The target is an HNH domain-containing protein from the Bacteroidota/Chlorobiota group.

Target sequence: MLDNKKKGNIIMKTNYLCPKCKGVLNVGEYVIFSTRNKNHDVGLLLLHPELGNYKVVKHPDYNYEEGENLEFFCPICHKSLSTGGEKKLVKILMVDKNKTFNVLFSQIAGEKSTYKIIGDNVEAFGKHKLKYLDFLNSLDNYPYKNTKTL

Starting minibinder sequence: SEEEEEEEEELRREMRRLIERLRRLFERYEEEEGDFEREFEELFEEMWRAEIRIWRRRRRRRRRR

Folding the sequences together gives this model.
């Protein structure tokens, strides 16, 4: 017997993918990540995928401090999702209506900055959204900002 | 070694299966409070333990230098 709930929502599904292995990160209404805190403890986080919504679900015994740089990994392939360097951003893909967006968000616990990017269009969300806009705008000054082929 | 890589890959396959179990759990009913909450907590803890095992195997491989 098939679940009739799925039938009503199939055509409007937004998928969140690991940019490395393309594995689907969706779990219910959440997106799942593997993380590592400053003490090198590992934990799984469920984050709400609605841009601007920063609800977090985690095991109560997995802890980290506000302001901490939390490392993010794909729980499927276990490769780092960090953009690297001094910029503390995590990158995943969002597929919606056959368009693929880059979604970046702060890996600093408690920071509320999320960016949805396709081509030259950047949408920024969260009360800390201005913190990383200069970095993202500097990427627009390089040859890769308008290239769809990489 | 190749044997250690295969062991880690087996643990990753287990994690993928656990992720699918979690997806199916959410699909049943997000509003089922009693049994859903208990089942979620049990499954999520199982997943956490599995993820820790994966990281222990990754750490073991790095120490093998």
């Amino acid at each position: 017997m098939l679940d009739n709930k799925k039938k009503g929502n199939i055509i409007m599904k937004t998928n969140y993918l690991c940019p490395k292995c393309k594995g689907v990160l969706n779990v219910g209404e959440y997106v799942i990540f593997s993380t590592r805190n400053k003490n090198h403890d590992v934990g799984l986080l469920l984050l709400h995928p609605e841009l601007g919504n920063y609800k977090v679900v985690k095991h109560p015994d997995y802890n980290y401090e506000e302001g901490e740089n939390l490392e993010f990994f794909c729980p499927i392939c276990h490769k780092s999702l960090s953009t690297g360097g001094e910029k503390k951003l995590v990158k995943i893909l969002m597929v919606d209506k056959n368009k693929t967006f880059n979604v970046l968000f702060s890996q600093i616990a408690g920071e509320k900055s999320t960016y949805k990017i396709i081509g030259d269009n950047v949408e920024a969300f969260g009360k800390h959204k201005l913190k990383y806009l200069d970095f993202l705008n500097s990427l627009d000054n390089y040859p890769y900002k308008n290239t769809k082929t990489l | 070694s190749e044997e250690e890589e295969e062991e880690e890959e087996e643990l990753r396959r287990e994690m993928r299966r656990l992720i699918e179990r979690l997806r199916r759990l959410f699909e049943r009913y997000e509003e089922e409070e009693g049994d859903f909450e208990r089942e979620f907590e049990e499954l999520f803890e199982e997943m956490w333990r599995a993820e820790i095992r994966i990281w222990r195997r990754r750490r073991r491989r790095r120490r093998r230098r």

All structures and binding effects described here come from computation rather than measurement.

Ile19Ala/Leu22Arg/Arg58Asn likely disfavors complex formation by a wide margin relative to the starting design, which serves as the template. In the template, Ile19 and Leu22 of helix 1 rest against target Pro75 and Val27, and Arg58 of helix 2 hydrogen-bonds to the target His78 backbone. The variant cannot be placed reliably on the target. Shrinking one nonpolar side chain and charging another may spoil the fit of helix 1, but no mutation is isolated.

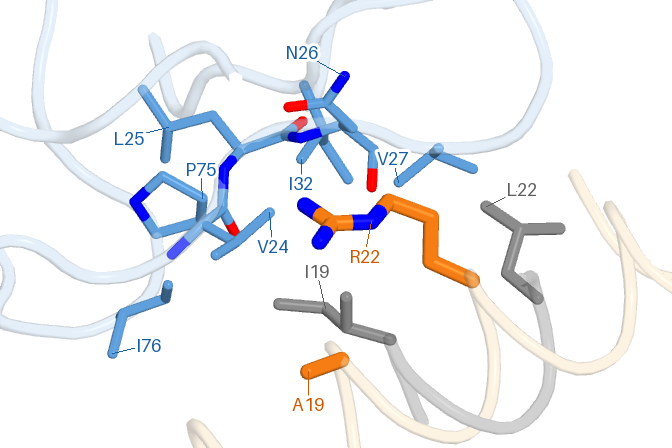
Leu22Arg and Ile19Ala, laid onto the template's pose near target Val27 and Pro75, with old side chains gray, new ones orange and target residues blue. These views use one predicted model apiece and draw its polar contacts as dashes; the text goes by what most predictions agree on, which may be fewer bonds.

The Arg23Leu/Phe44Val/Met47Phe variant is predicted to bind far worse than the template, and its binding mode is uncertain. In helix 1, leucine cannot reproduce the hydrogen bonds from Arg23 to the backbone of target Val24 and Asn26. In helix 2, Phe44 lies across target Leu44, Leu46 and Lys58, and Met47 also meets target Leu44. Valine may be too short to cover this largely nonpolar surface.

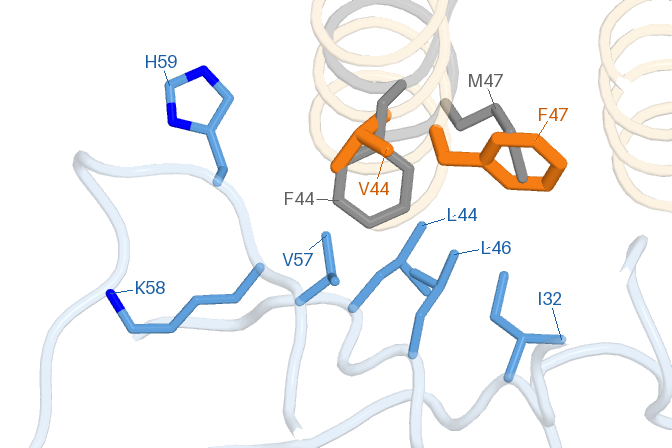
Phe44Val and Met47Phe with target Leu44, Leu46 and Lys58.

With Arg23Ala/Glu30Ser/Trp48Tyr, predicted binding comes out about equal to that of the template, which is kept. Ala23 gives up the arginine's hydrogen bonds. In helix 2, Tyr48 still contacts target His59, Asp61 and Tyr62 but loses the bond to the target Val42 backbone. The loop mutation Glu30Ser removes a negative charge near target Glu29. Either this relief offsets the losses or those bonds contribute little.

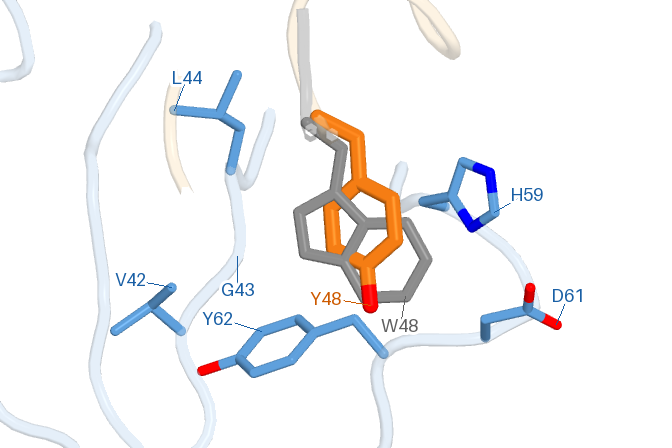
Trp48Tyr with target Val42, His59, Asp61 and Tyr62.

For Arg12Tyr/Arg23Leu/Phe44Arg, the prediction is that binding is sharply down. No dependable model of the complex emerges. The mutations remove helix 1 residue Arg12, which bonds to the target Cys77 backbone and lies against target His78, along with the Arg23 hydrogen bonds. Arg44 would also bring a charge onto target Leu44 and Leu46, presumably a poor substitute for an aromatic ring.

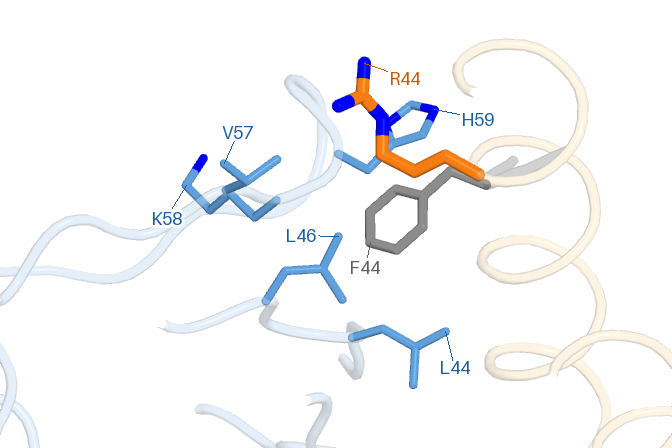
Phe44Arg with target Leu44, Leu46 and Lys58.

Arg12Asn/Met15Val/Arg59Met is expected to strongly disfavor complex formation. The shorter Asn12 loses the bond to target Cys77 and only grazes target Ile76 and His78. Binder positions 15 (helix 1) and 59 (helix 2) make marginal contact before and after, so the lost reach at position 12 is the most visible candidate cause.

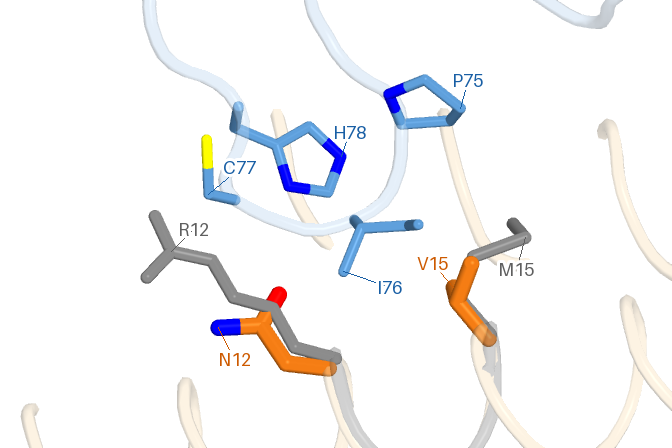
Arg12Asn and Met15Val with target Pro75, Ile76, Cys77 and His78.

The Arg12Glu/Tyr29Phe/Arg62Asn variant binds far worse, as modelled. Glu12 cannot donate a hydrogen bond to a backbone carbonyl and merely brushes the target loop from Ile76 to His78. Binder loop position 29 stays off the interface. Asn62 in helix 2 removes a positive charge near target Arg36, but any benefit is outweighed.

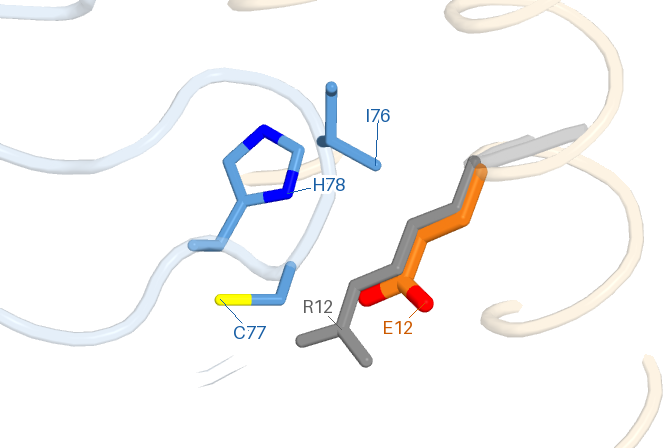
Arg12Glu with target Ile76, Cys77 and His78.

With Arg16Ile/Phe26Tyr/Glu51Gln, computed binding comes out weaker than for the template. In helix 1, Ile16 still meets target Ile76, and Tyr26 still covers target Val27, Gly28 and Tyr30. In helix 2, Gln51 keeps the hydrogen bonds to target Ser34 and His78 and adds another to the target Pro75 backbone. However, binder Arg12 disengages and binder Ile19 shifts from target Pro75 to Ile76, suggesting a cost to neighboring contacts.

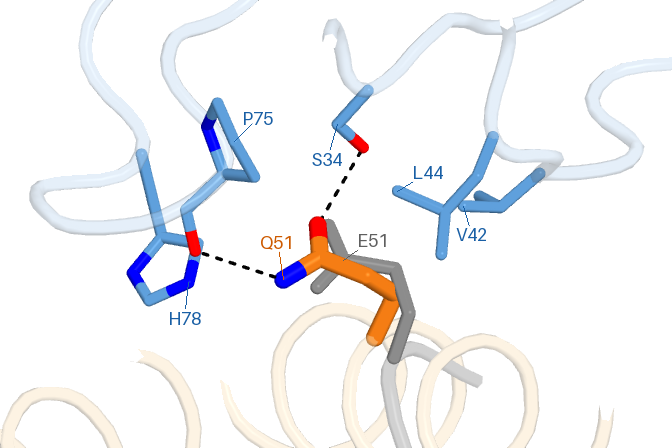
Glu51Gln with target Ser34, Leu44, Pro75 and His78.

For Arg12Lys/Glu41Trp/Trp48His, predicted binding is up, and this variant becomes the template. Where Glu41 in helix 2 made no lasting contact, Trp41 lies against target Val57 and Lys58. Lys12 stays on target His78 without the backbone bond, and the smaller His48 retains only the contact with target His59. The nonpolar surface buried by Trp41 plausibly outweighs these losses, though its effect is not isolated.

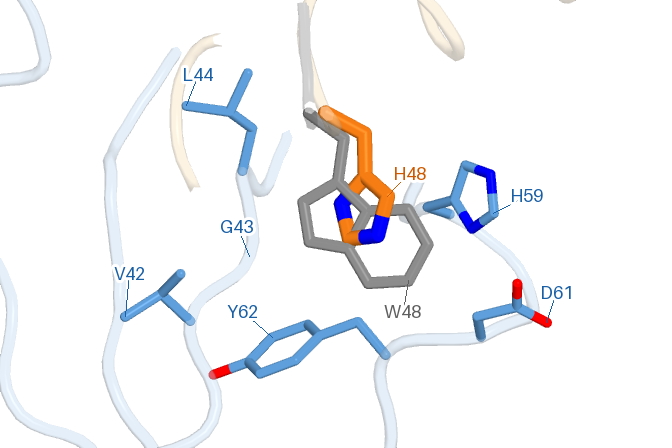
Trp48His with target Val42, His59, Asp61 and Tyr62.

Lys12Thr/Met15Trp/Arg59His is predicted to greatly disfavor complex formation. Trp15 keeps the contact that methionine now makes with target Leu44 and extends to target His78, while His59 skims target Arg36. Thr12 leaves the interface, and binder Glu51 loses its packing against target His78. The bulky indole may crowd this site, and the result again fits a need for a long, basic residue at position 12.

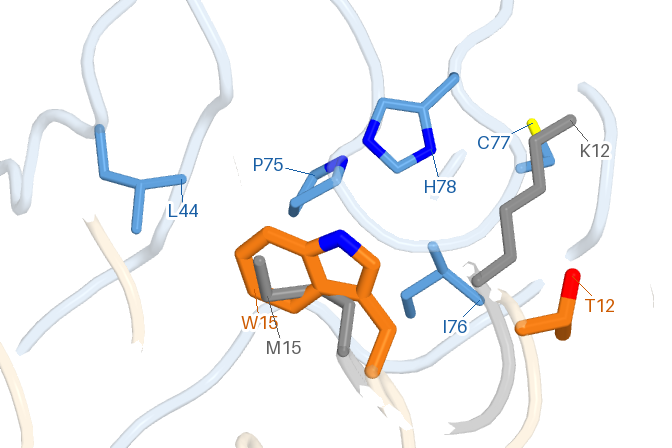
Met15Trp and Lys12Thr with target Leu44, Pro75 and His78.

The Glu51Ala/Trp55Phe/Arg62Phe variant is expected to bind worse than the template. Ala51 touches only target Leu44, giving up the hydrogen bonds to target Ser34 and His78. A turn further along helix 2, Phe55 still covers target Val42 and Phe73 but lacks the indole NH that bonded to Ser34. Phe62 makes no stable contact. Leaving the target serine without these partners is a plausible cost.

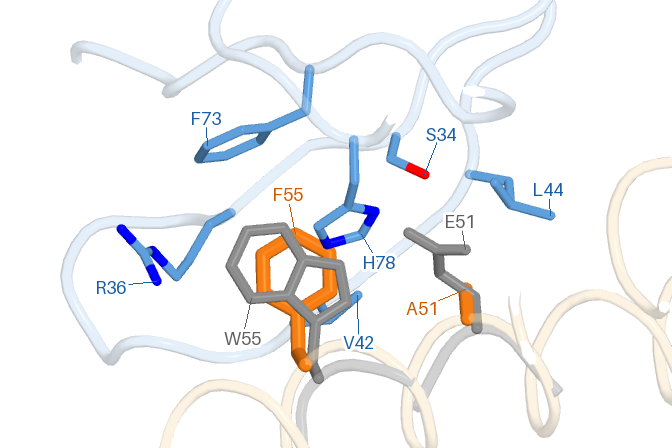
Trp55Phe and Glu51Ala with target Ser34, Val42, Phe73 and His78.

With Phe26Leu/Glu45Asp/Arg62Ile, modelled binding comes out weaker. Leu26 reaches target Val27 and Gly28 but no longer Tyr30, and binder Trp41 slips off target Val57. Asp45 in helix 2 preserves the hydrogen bond and packing with target His59, while Ile62 sits clear of the target. Reduced aromatic packing is the likeliest explanation.

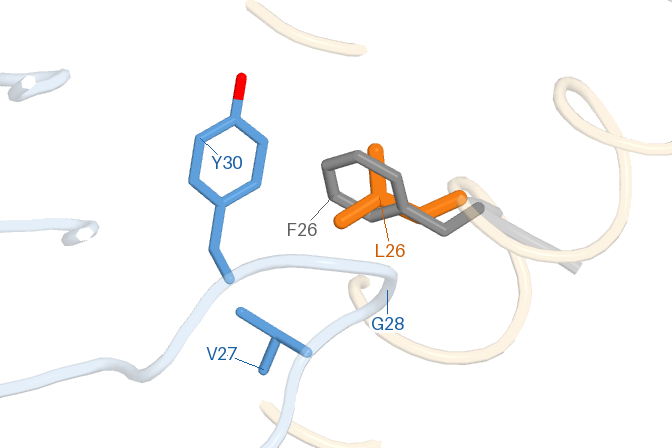
Phe26Leu with target Val27, Gly28 and Tyr30.

For Ile19Tyr/Ile52Val/Arg62Ala, computed binding is steeply down. Tyr19 leaves target Pro75, contacts target Val27, Ile32 and Ile76, and bonds to the backbone of target Val24 and Asn26. Binder Arg23 meanwhile loses its hold on Val24 and Val27. In helix 2, Val52 scarcely reaches target Val42, against which isoleucine packed, and Ala62 makes no contact. The tyrosine's new interactions may come at the expense of better ones.

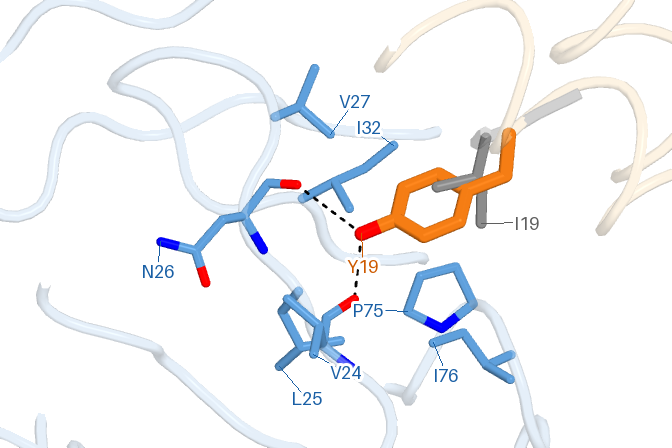
Ile19Tyr with target Val24, Asn26, Val27, Ile32, Pro75 and Ile76.

Phe26Gly/Phe44Val/Arg62Lys is predicted to heavily disfavor complex formation. Gly26 retains only a faint contact with target Gly28. Val44 touches target His59 but not Leu44, Leu46 or Lys58, and binder Trp41 also loses Lys58. Lys62 stays off the target. A new contact between binder Phe40 and target Tyr30 apparently cannot make up for the missing rings.

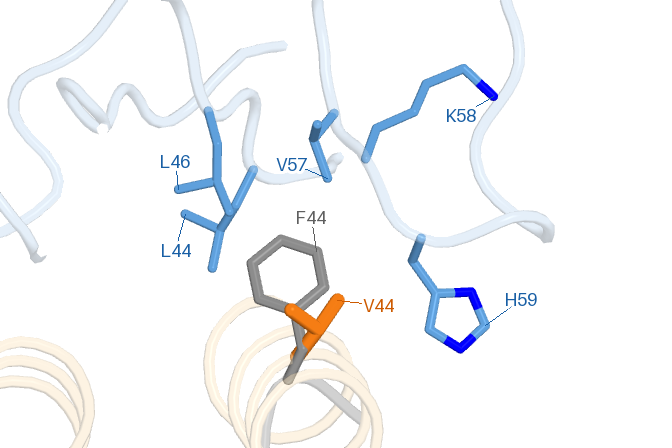
Phe44Val with target Leu44, Leu46, Lys58 and His59.

The Asp35Glu/Glu45Ser/Arg53Glu variant binds far worse in the prediction. Ser45 keeps the hydrogen bond to target His59 without the glutamate's packing, and binder Trp41 gains contact with target Pro60. Helix 2 positions 35 and 53 engage the target neither before nor after. The contacts do not explain so large a drop.

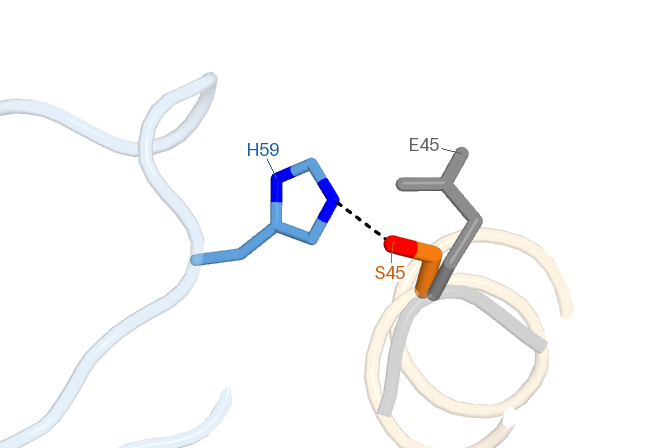
Glu45Ser with target His59.

With Arg23Lys/Glu30His/Ile52Leu, expected binding comes out about level with the template, which is retained. Lys23 preserves the bond to the target Val24 backbone and the contact with target Val27, but not the bond to target Asn26. Leu52 takes the isoleucine's place against target Val42, and position 30 remains unengaged. The similar chemistry at positions 23 and 52 appears to be tolerated.

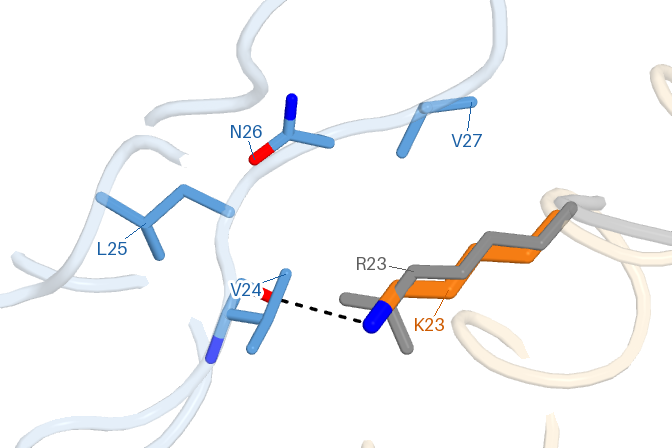
Arg23Lys with target Val24, Asn26 and Val27.

For Lys12Arg/Met15Ser/His48Asn, the prediction is that binding is down. Arg12 contacts target His78 as lysine does, but Ser15 loses the methionine's packing on target Leu44. Asn48 moves from target His59 to Leu44 and bonds to its backbone. Binder Ile19 and Phe44 also lose target Pro75 and His59, respectively. The added hydrogen bond seemingly does not repay the lost packing.

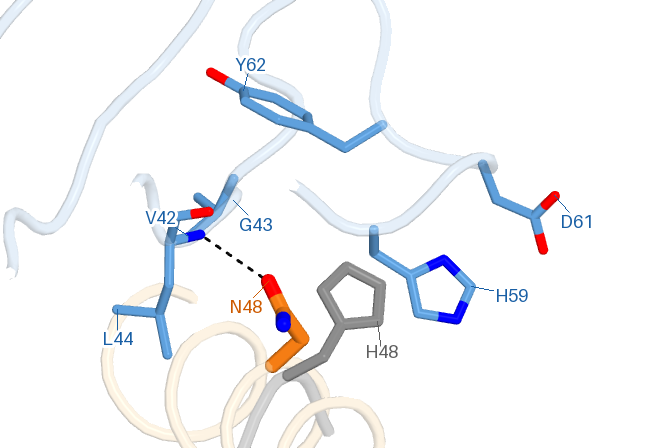
His48Asn with target Leu44 and His59.

Glu33Ser/Glu37Ile/Glu45Ser is predicted to favor complex formation, and the variant becomes the template. Neither loop position 33 nor helix 2 position 37 holds a target contact before or after. Ser45 again keeps only the hydrogen bond to target His59, and binder Trp41 again reaches target Pro60. Because the same changes accompany the much poorer Asp35Glu/Glu45Ser/Arg53Glu variant, they cannot alone explain the gain. Overall charge may matter, since that variant makes the binder more negative and this one makes it less so.

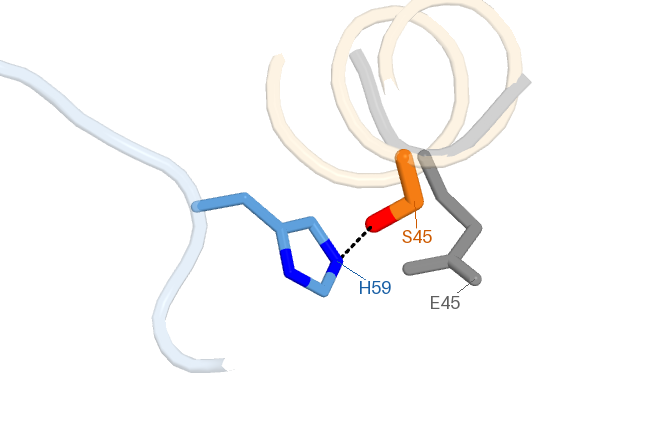
Glu45Ser beside target His59.

The best design overall carries Arg12Lys/Glu33Ser/Glu37Ile/Glu41Trp/Glu45Ser/Trp48His. It is predicted to bind better than the starting design, with a confidently modelled interface.

Final sequence: SEEEEEEEEELKREMRRLIERLRRLFERYEEESGDFIREFWELFSEMHRAEIRIWRRRRRRRRRR

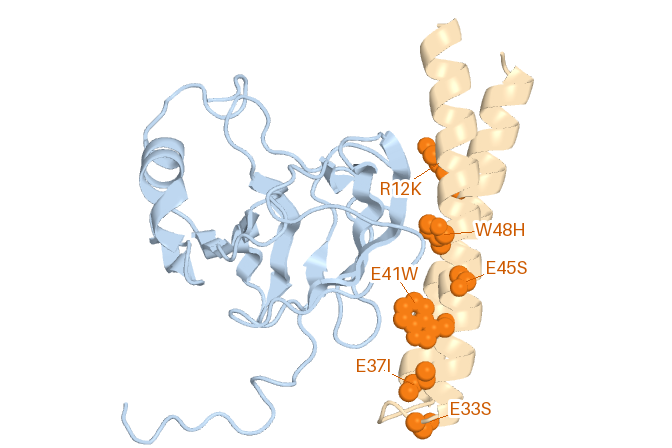
The final complex, with the target pale blue, the binder pale orange and the side chains that differ from the start as orange spheres.

Against this target, the predictions favor broad nonpolar coverage from both binder helices. On helix 1, this means a long, basic residue at position 12 beside target His78, medium-sized hydrophobic residues at positions 15, 19 and 22 against target Leu44, Pro75 and Val27, and an aromatic ring at position 26 that reaches target Tyr30. On helix 2, they favor Phe44 over target Leu44 and Leu46, Trp41 along target Val57, Lys58 and Pro60, and Glu51 and Trp55 as hydrogen-bond partners for target Ser34.

Binder position 23 appears to accept lysine or alanine, and position 48 accepts several ring-bearing side chains next to target His59. Less negative charge outside the interface may also help. The predictions argue against short or acidic residues at position 12, valine or arginine at 44, removing the ring at 26, and large changes in size at 15 or 19. Because every variant combines several mutations, each of these preferences remains an inference.